Biochemist: The target is YaaA, a bacterial S4 domain-containing protein, and the binder is an antibody Fv with heavy chain H: and light chain L:, each numbered sequentially from its first residue.
Target sequence: MKVRVTRKQSDTPIPVAIHTEFIKLQDFLKFCDAVSSGGMAKNFIQNGEIAVNGETETRRGRKLYPGDVVSFGPNRWQVTAHEA
Starting binder sequence: VH: EVQLVESGGSVVQPGRALRLSCAASGITVSKFAMYWVRQAPGKGLEWLGYIYGPEGYAYYADSVKGRFTISRDNSKNTLYLQMNSLRIEDTAVYYCAKSGGGGSGVGGNMDVWGQGTTVTVSS VL: QSVLTQPRSVSGSPGQSVTISCTGTSSEIGEDNDVSWYQQHPGKAPKFMIYDDSNRASGVPDRFSGSKSGNTASLIISGLQAEDEADYYCSSYPSSTTMVFGGGTQLTVL

Computed backbone of the complex, before any changes:
């Protein structure tokens, strides 16, 4: 039994709502459980393993706003505003 | 044109409470991070906190946490600072300010400020 | 939460250049954290001048520029004019929820 067409869901980033105007990339990776510690976040970011909006980001303090997309390996998350 | 107008500053005794208002025009306050900043006479700027988001989450500097509350009334397009248990060191000009908002790079910065309202705490 | 370190005062003559420094820890500034600058004339509210270390806010003259190296940000004012006499504050976000200002620098134009 084979599935021949991948669903659009595989390309849709996981929405992650924030309660602040922005979140720093290192805090975001911990917030969404992509890493377990700030030390892991620092290493992955500074080693160029994280992309924001398709571009490699090496600054731990990169501000992420609603609409920004973070990529790490096969995973993608989209920052969203908290909905009412 | 975006304008912010603070009001409610007065002379009060220590231990009293005071509520400051910031009336906004030209923007919808619920769409931006809105800040309170104070400046004691002859001193520098001190960030006090901000309020953001549809739910109105507020964040505070440690120096005022537990004594000050930031709130807003969206129907009046007005930001508030409730100050309780006032101390002599709370004497300052109080400013409200608007985040640049919306755009990467200018968000988290205070691009429009009110002219301030003066609070004097003295016995 | 500590205050970012700025010189208390600087001075210069009309037409000269001055530099105002702003120093913090690696968590307050550093290569990863953006610094902004505000100008305040006596009796007036602060004015937004520089963001993201080096970008001028709308309407700010080209003679104002910003830079950052290590844990020190700099505001450079070239072609100094009398109206530049003011207090200058840097700011950053040490965390996603906490902002900090520098102590302020009084610029005197001699």
The structures are modelled, and the effects are computed from interface scores; no experiment stands behind either. Take H:Y35R in CDR-H1 together with H:G103N in CDR-H3. Determine whether this variant is predicted to retain, exceed, or fall short of the binding of the running best, which for now is the starting design.

Structural biologist: It is predicted to exceed it, so both mutations are carried forward. H:Tyr35 makes only slight contact with the target's Glu21, whereas H:Arg35 forms a salt bridge with it. H:Tyr50 also comes to pack against Glu21. H:Gly103 lies near the target's Tyr65, and H:Asn103 finds no lasting partner here. Opposite charges meeting at Glu21 probably help, though the pair is not separated.

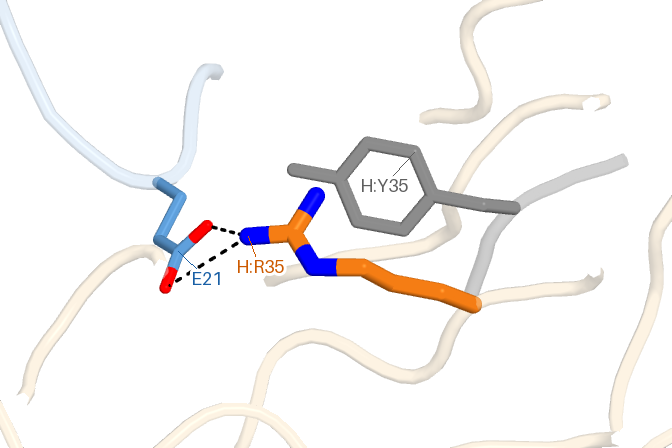
H:Y35R beside the target's Glu21, with the old side chain in gray, the new one in orange and the target residue in blue. Dashes in these pictures mark polar contacts in a single prediction; the text follows the consensus of the predictions, so the two can differ.

Biochemist: Next, H:Y57H in CDR-H2 with L:D34T in CDR-L1. Is the binder predicted to become less sticky toward the target?

Structural biologist: Yes, less sticky, and the running best stands. H:His57 still packs against the target's His19, as H:Tyr57 does. On the light chain, L:Asp34 forms salt bridges with the target's Arg59 and Lys63, while L:Thr34 keeps only a hydrogen bond to Lys63. Losing a negative charge beside two positive ones is a likely cause, but H:Y57H may contribute.

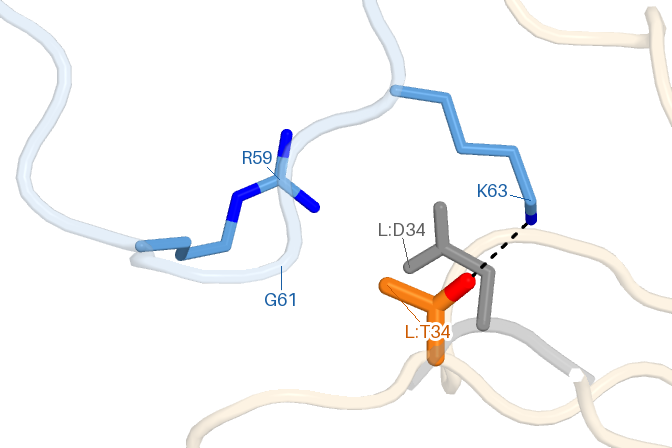
L:D34T, with the target's Arg59, Gly61 and Lys63.

Biochemist: Now a single mutation in CDR-H3, H:G108S. Does this variant lose or gain predicted affinity relative to the running best?

Structural biologist: It gains predicted affinity and becomes the running best. H:Gly108 offers only a backbone hydrogen bond to the target's Glu21. H:Ser108 packs against Phe22, hydrogen-bonds to Lys63 and makes a backbone hydrogen bond to Tyr65, replacing the one H:Gly107 had made there. The small polar side chain seems to supply contacts that glycine cannot.

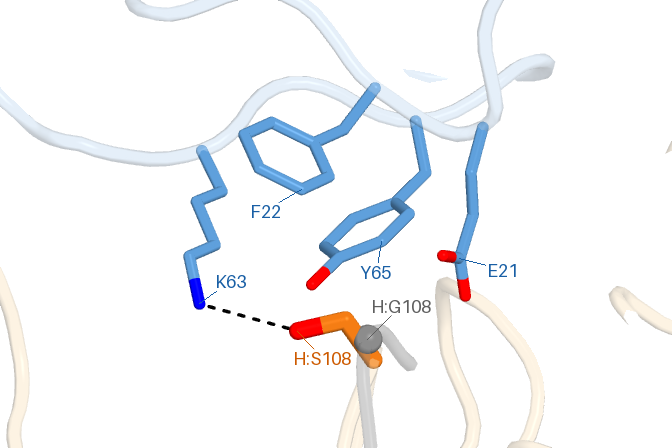
H:G108S, with the target's Glu21, Phe22, Lys63 and Tyr65.

Biochemist: After H:E55L in CDR-H2 and H:G107Y in CDR-H3, is the binder expected to bind the target more or less avidly?

Structural biologist: Less avidly, by prediction, so neither mutation is kept. Oddly, packing increases: H:Leu55 touches the target's His82 as well as Ala84, which H:Glu55 already contacts, and H:Tyr107 packs against Glu21 and Tyr65, where H:Gly107 makes only light contact. One loss is the hydrogen bond from H:Ser99 to Glu21. Extra packing evidently doesn't guarantee a better prediction, and the contacts don't say which mutation does the harm.

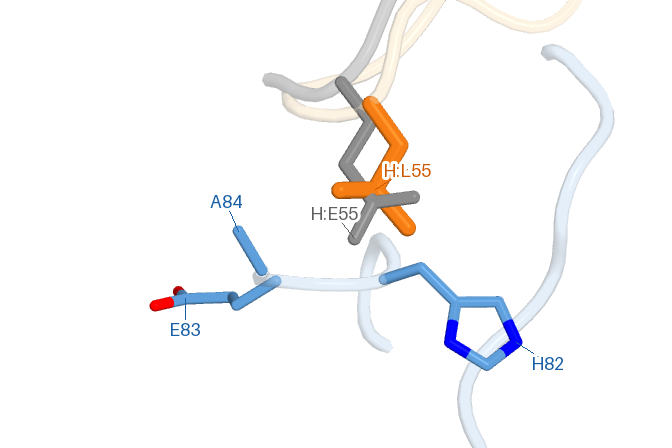
H:E55L, with the target's His82, Glu83 and Ala84.

Biochemist: Consider H:G107L alone. Can it be regarded as beneficial for predicted engagement of the target?

Structural biologist: No, it is strongly detrimental in the prediction, and H:Gly107 stays. H:Leu107 does pack against the target's Tyr65, but three neighbouring contacts disappear: H:Tyr59 on His19, the H:Ser99 hydrogen bond to Glu21, and the H:Ser108 backbone hydrogen bond to Tyr65. A bulky side chain probably disturbs this loop more than its own contact repays.

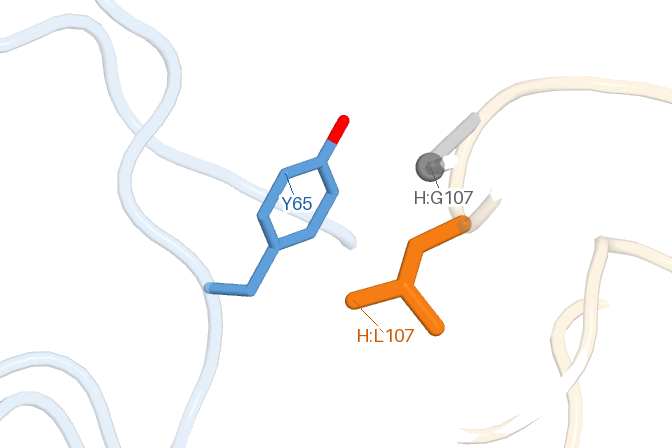
H:G107L, with the target's Tyr65.

Biochemist: Move to CDR-H2 and H:Y50N. Determine whether the variant is predicted to retain, exceed, or fall short of the binding of the running best.

Structural biologist: It falls short, by prediction, and is dropped. H:Tyr50 packs against the target's Glu21 and its side chain hydrogen-bonds to that residue's backbone. H:Asn50 has only slight contact left. Hydrogen bonds from H:Ser99 to Glu21 and from the L:Tyr93 backbone to Lys24 go too. Asparagine is polar but is probably too small to replace tyrosine here.

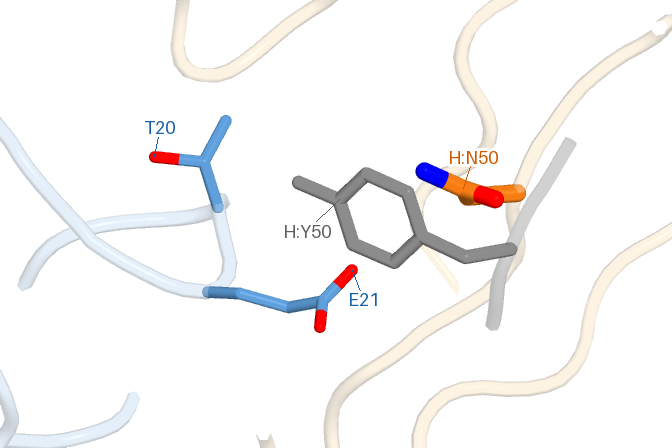
H:Y50N, with the target's Thr20 and Glu21.

Biochemist: With H:E55N in CDR-H2 and L:S96A in CDR-L3, is the binder predicted to become less sticky toward the target?

Structural biologist: Yes, less sticky, so the running best is unchanged. The contacts don't explain it: H:Asn55 packs against the target's Ala84 just as H:Glu55 does, and L:Ala96 keeps the packing of L:Ser96 on Thr20 and Phe22. One mutation removes a negative charge and the other a hydroxyl, and either loss might matter.

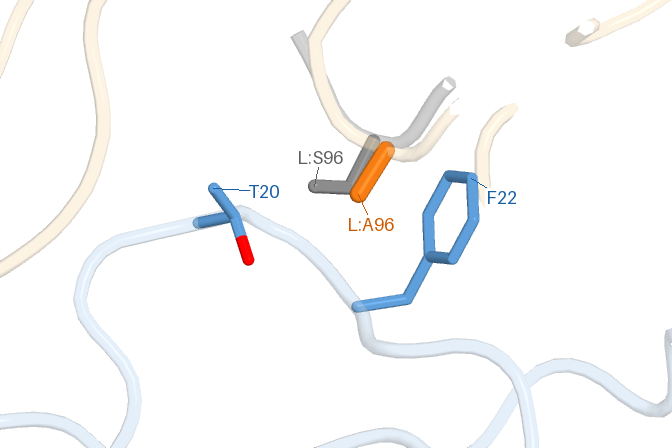
L:S96A, with the target's Thr20 and Phe22.

Biochemist: Next, H:Y52L in CDR-H2 with H:G102N in CDR-H3. Does this variant lose or gain predicted affinity relative to the running best?

Structural biologist: It loses predicted affinity, and both mutations are discarded. H:Tyr52 packs against the target's Thr20, Glu21 and Pro66; H:Leu52 keeps the first two but not Pro66. H:Asn102 adds only faint contact near Tyr65 and Pro66. Leucine is smaller and brings no polar group to offset the lost packing, which may be the reason, though H:G102N can't be excluded.

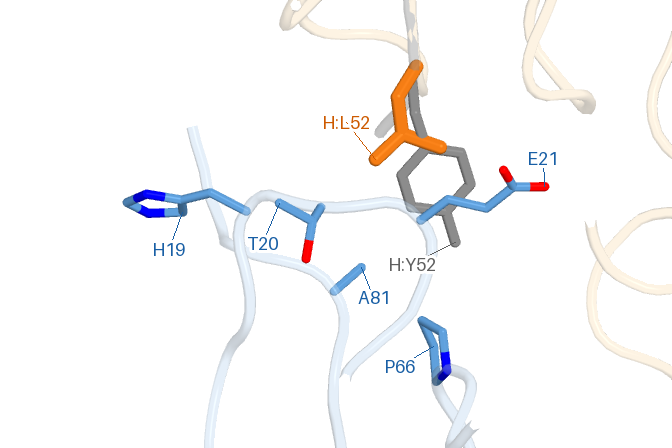
H:Y52L, with the target's His19, Thr20, Glu21, Pro66 and Ala81.

Biochemist: The same position again: H:Y52N, now with H:E55D, both in CDR-H2. Is the binder expected to bind the target more or less avidly?

Structural biologist: More avidly, by prediction, and both mutations join the running best. H:Asn52 gives up the packing on the target's Glu21 and Pro66 but keeps Thr20, and its side chain hydrogen-bonds to the backbone of His19. H:Asp55 trades packing on Ala84 for a hydrogen bond to His19 and packing on His19 and His82. H:Pro54 gains a backbone-to-backbone hydrogen bond with Ala84. The new polar contacts plausibly outweigh the lost packing, but the two mutations share the credit.

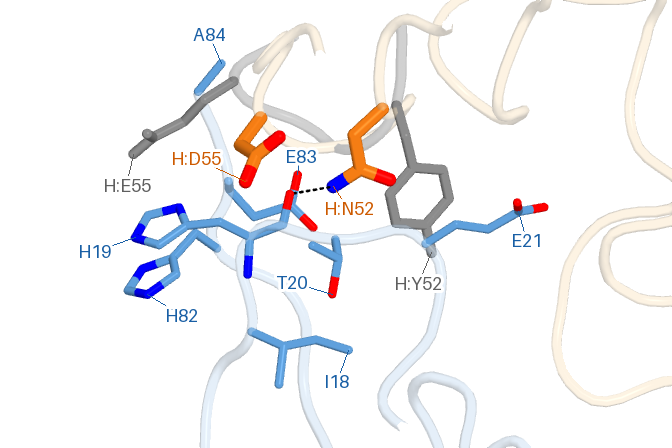
H:Y52N and H:E55D, with the target's Ile18, His19, Thr20, Glu21, His82, Glu83 and Ala84.

Biochemist: Can H:A33G in CDR-H1 with H:Y59W in CDR-H2 be regarded as beneficial for predicted engagement of the target?

Structural biologist: No, the pair is strongly detrimental in the prediction, and the running best stays. H:Ala33 packs against the target's Glu21, but H:Gly33 has no steady contact. H:Trp59 still packs on Thr20 but loses the side-chain hydrogen bond that H:Tyr59 makes to the backbone of His19. The modelled binder also shifts on the target, losing contacts from H:Asn52, H:Pro54 and H:Ser108. Tryptophan lacks tyrosine's hydroxyl, a plausible part of the problem.

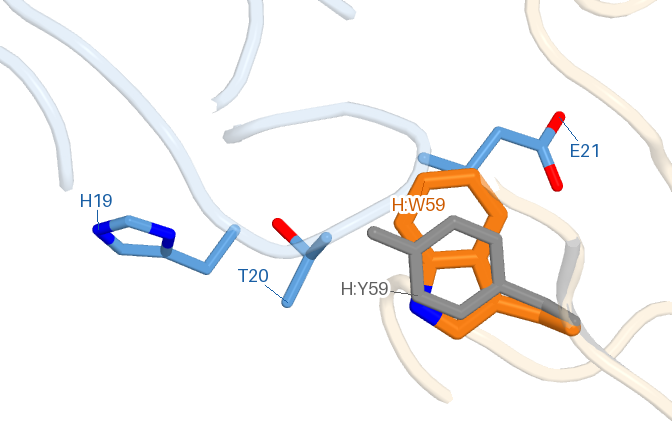
H:Y59W, with the old binder laid onto the new pose and the target's His19, Thr20 and Glu21 drawn.

Biochemist: Now H:N52H in CDR-H2 and L:S96K in CDR-L3. Determine whether the variant is predicted to retain, exceed, or fall short of the binding of the running best.

Structural biologist: It falls far short in the prediction, so H:Asn52 and L:Ser96 remain. In the running best, H:Asn52 holds the backbone of the target's His19 and packs on Thr20, while L:Ser96 hydrogen-bonds to Asp27 and to the backbone of Lys24. The variant's placement is too uncertain for its new contacts to be read. Both replacements are larger, so crowding is possible, but neither can be singled out.

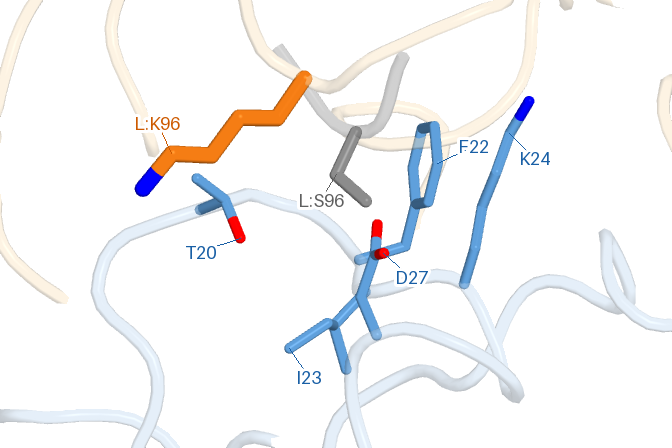
L:S96K laid onto the earlier design's pose, with the target's Thr20, Phe22, Ile23, Lys24 and Asp27.

Biochemist: Back to H:Tyr50, this time with H:Y50M alone. Is the binder predicted to become less sticky toward the target?

Structural biologist: Yes, much less sticky, and the mutation is rejected. H:Met50 still packs against the target's Glu21, but the hydrogen bond to that residue's backbone is gone, as methionine has no hydroxyl to make it. Elsewhere, H:Asn52 loses its packing on Thr20, H:Asp55 its hydrogen bond to His19, and L:Asp32 its packing on Arg60. Packing alone seems insufficient at this position.

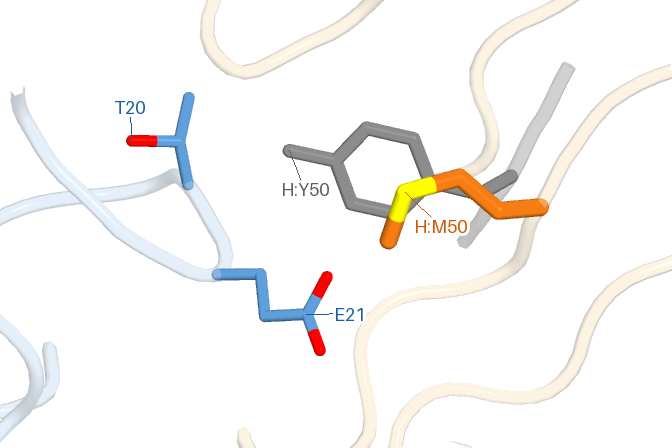
H:Y50M, with the target's Thr20 and Glu21.

Biochemist: And H:Y50H, which keeps a ring and some polarity? Does it lose or gain predicted affinity relative to the running best?

Structural biologist: It loses a great deal of predicted affinity, so H:Tyr50 is retained. H:His50 has only slight contact with the target's Glu21, without the packing or the backbone hydrogen bond. Contacts from H:Asp55 and H:Tyr57 to His19, and from H:Tyr59 to Thr20, also vanish. Histidine's smaller side chain probably can't fill tyrosine's role.

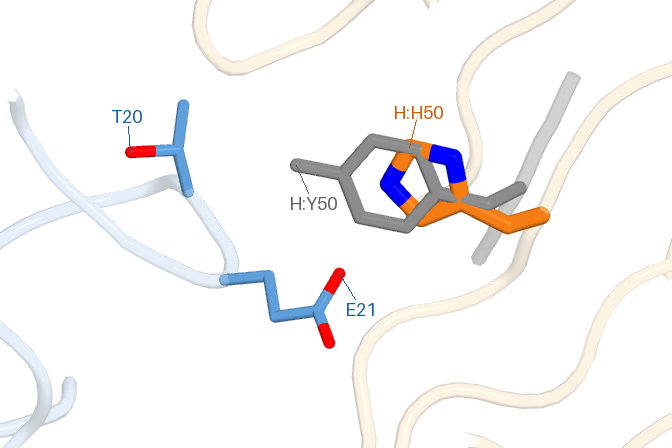
H:Y50H, with the target's Thr20 and Glu21.

Biochemist: After H:Y50R and H:Y59H, both in CDR-H2, is the binder expected to bind the target more or less avidly?

Structural biologist: Far less avidly, by prediction, and neither mutation is kept. The model gives no dependable placement, so the new side chains' contacts can't be described. What is at stake is clearer: H:Tyr50 and H:Tyr59 hydrogen-bond through their side chains to the backbones of the target's Glu21 and His19, and both pack nearby. Removing two such tyrosines together may be the cause, without showing how much each matters.

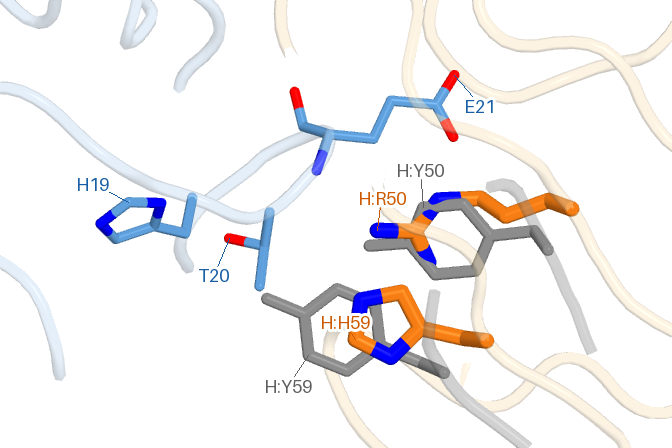
H:Y50R and H:Y59H, with the target's His19, Thr20 and Glu21.

Biochemist: Consider H:Y57W in CDR-H2 with L:Y93W in CDR-L3. Can the pair be regarded as beneficial for predicted engagement of the target?

Structural biologist: Yes, it is beneficial in the prediction, and both mutations are carried forward. The kinds of contact don't change: H:Trp57 packs on the target's His19 as H:Tyr57 does, and L:Trp93 keeps the packing on Phe22 and Lys63 and the backbone hydrogen bond to Lys24. Tryptophan's larger aromatic surface may strengthen the packing, but the contacts can't divide the credit.

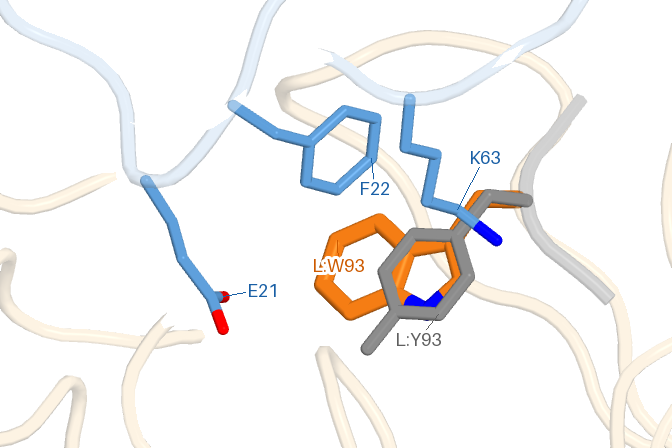
L:Y93W, with the target's Glu21, Phe22 and Lys63.

Biochemist: Which design is the overall best, and how does it compare with the start?

Structural biologist: It is this latest running best, predicted to be far better than the starting design. It carries H:Y35R, H:Y52N, H:E55D, H:Y57W, H:G103N, H:G108S and L:Y93W.
Final binder sequence: VH: EVQLVESGGSVVQPGRALRLSCAASGITVSKFAMRWVRQAPGKGLEWLGYINGPDGWAYYADSVKGRFTISRDNSKNTLYLQMNSLRIEDTAVYYCAKSGGGNSGVGSNMDVWGQGTTVTVSS VL: QSVLTQPRSVSGSPGQSVTISCTGTSSEIGEDNDVSWYQQHPGKAPKFMIYDDSNRASGVPDRFSGSKSGNTASLIISGLQAEDEADYYCSSWPSSTTMVFGGGTQLTVL

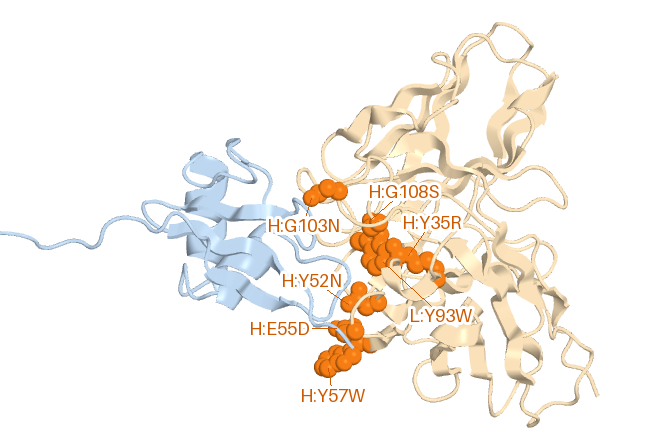
The whole final complex, with the target in pale blue, the binder in pale orange and the side chains that differ from the start as orange spheres.

Biochemist: What, then, does this target want from a binder?

Structural biologist: The predictions favor a heavy chain built around the target's Glu21, with H:Arg35 supplying opposite charge and H:Tyr50 supplying both packing and a hydrogen bond to the backbone. Asparagine, methionine and histidine each fail alone at H:50, so tyrosine is best left there.

Around His19 and Thr20, they favor compact polar side chains at H:52 and H:55, here asparagine and aspartate, with an aromatic at H:57 and tyrosine at H:59. That advice is less certain, because those mutations were only seen in pairs. In CDR-H3, serine suits H:108, while H:107 should stay glycine: leucine alone is strongly unfavorable there.

On the light chain, acids at L:32 and L:34 suit the target's Arg59, Arg60 and Lys63, and a broad aromatic at L:93 suits Phe22 and Lys63. L:Ser96 is best left alone, though both changes there came with partners. Avoid bulk in the H:107 loop, the loss of side chains that hold the target's backbone, and positive charge near its basic patch; L:Lys68, close to Arg59, is a remaining blemish.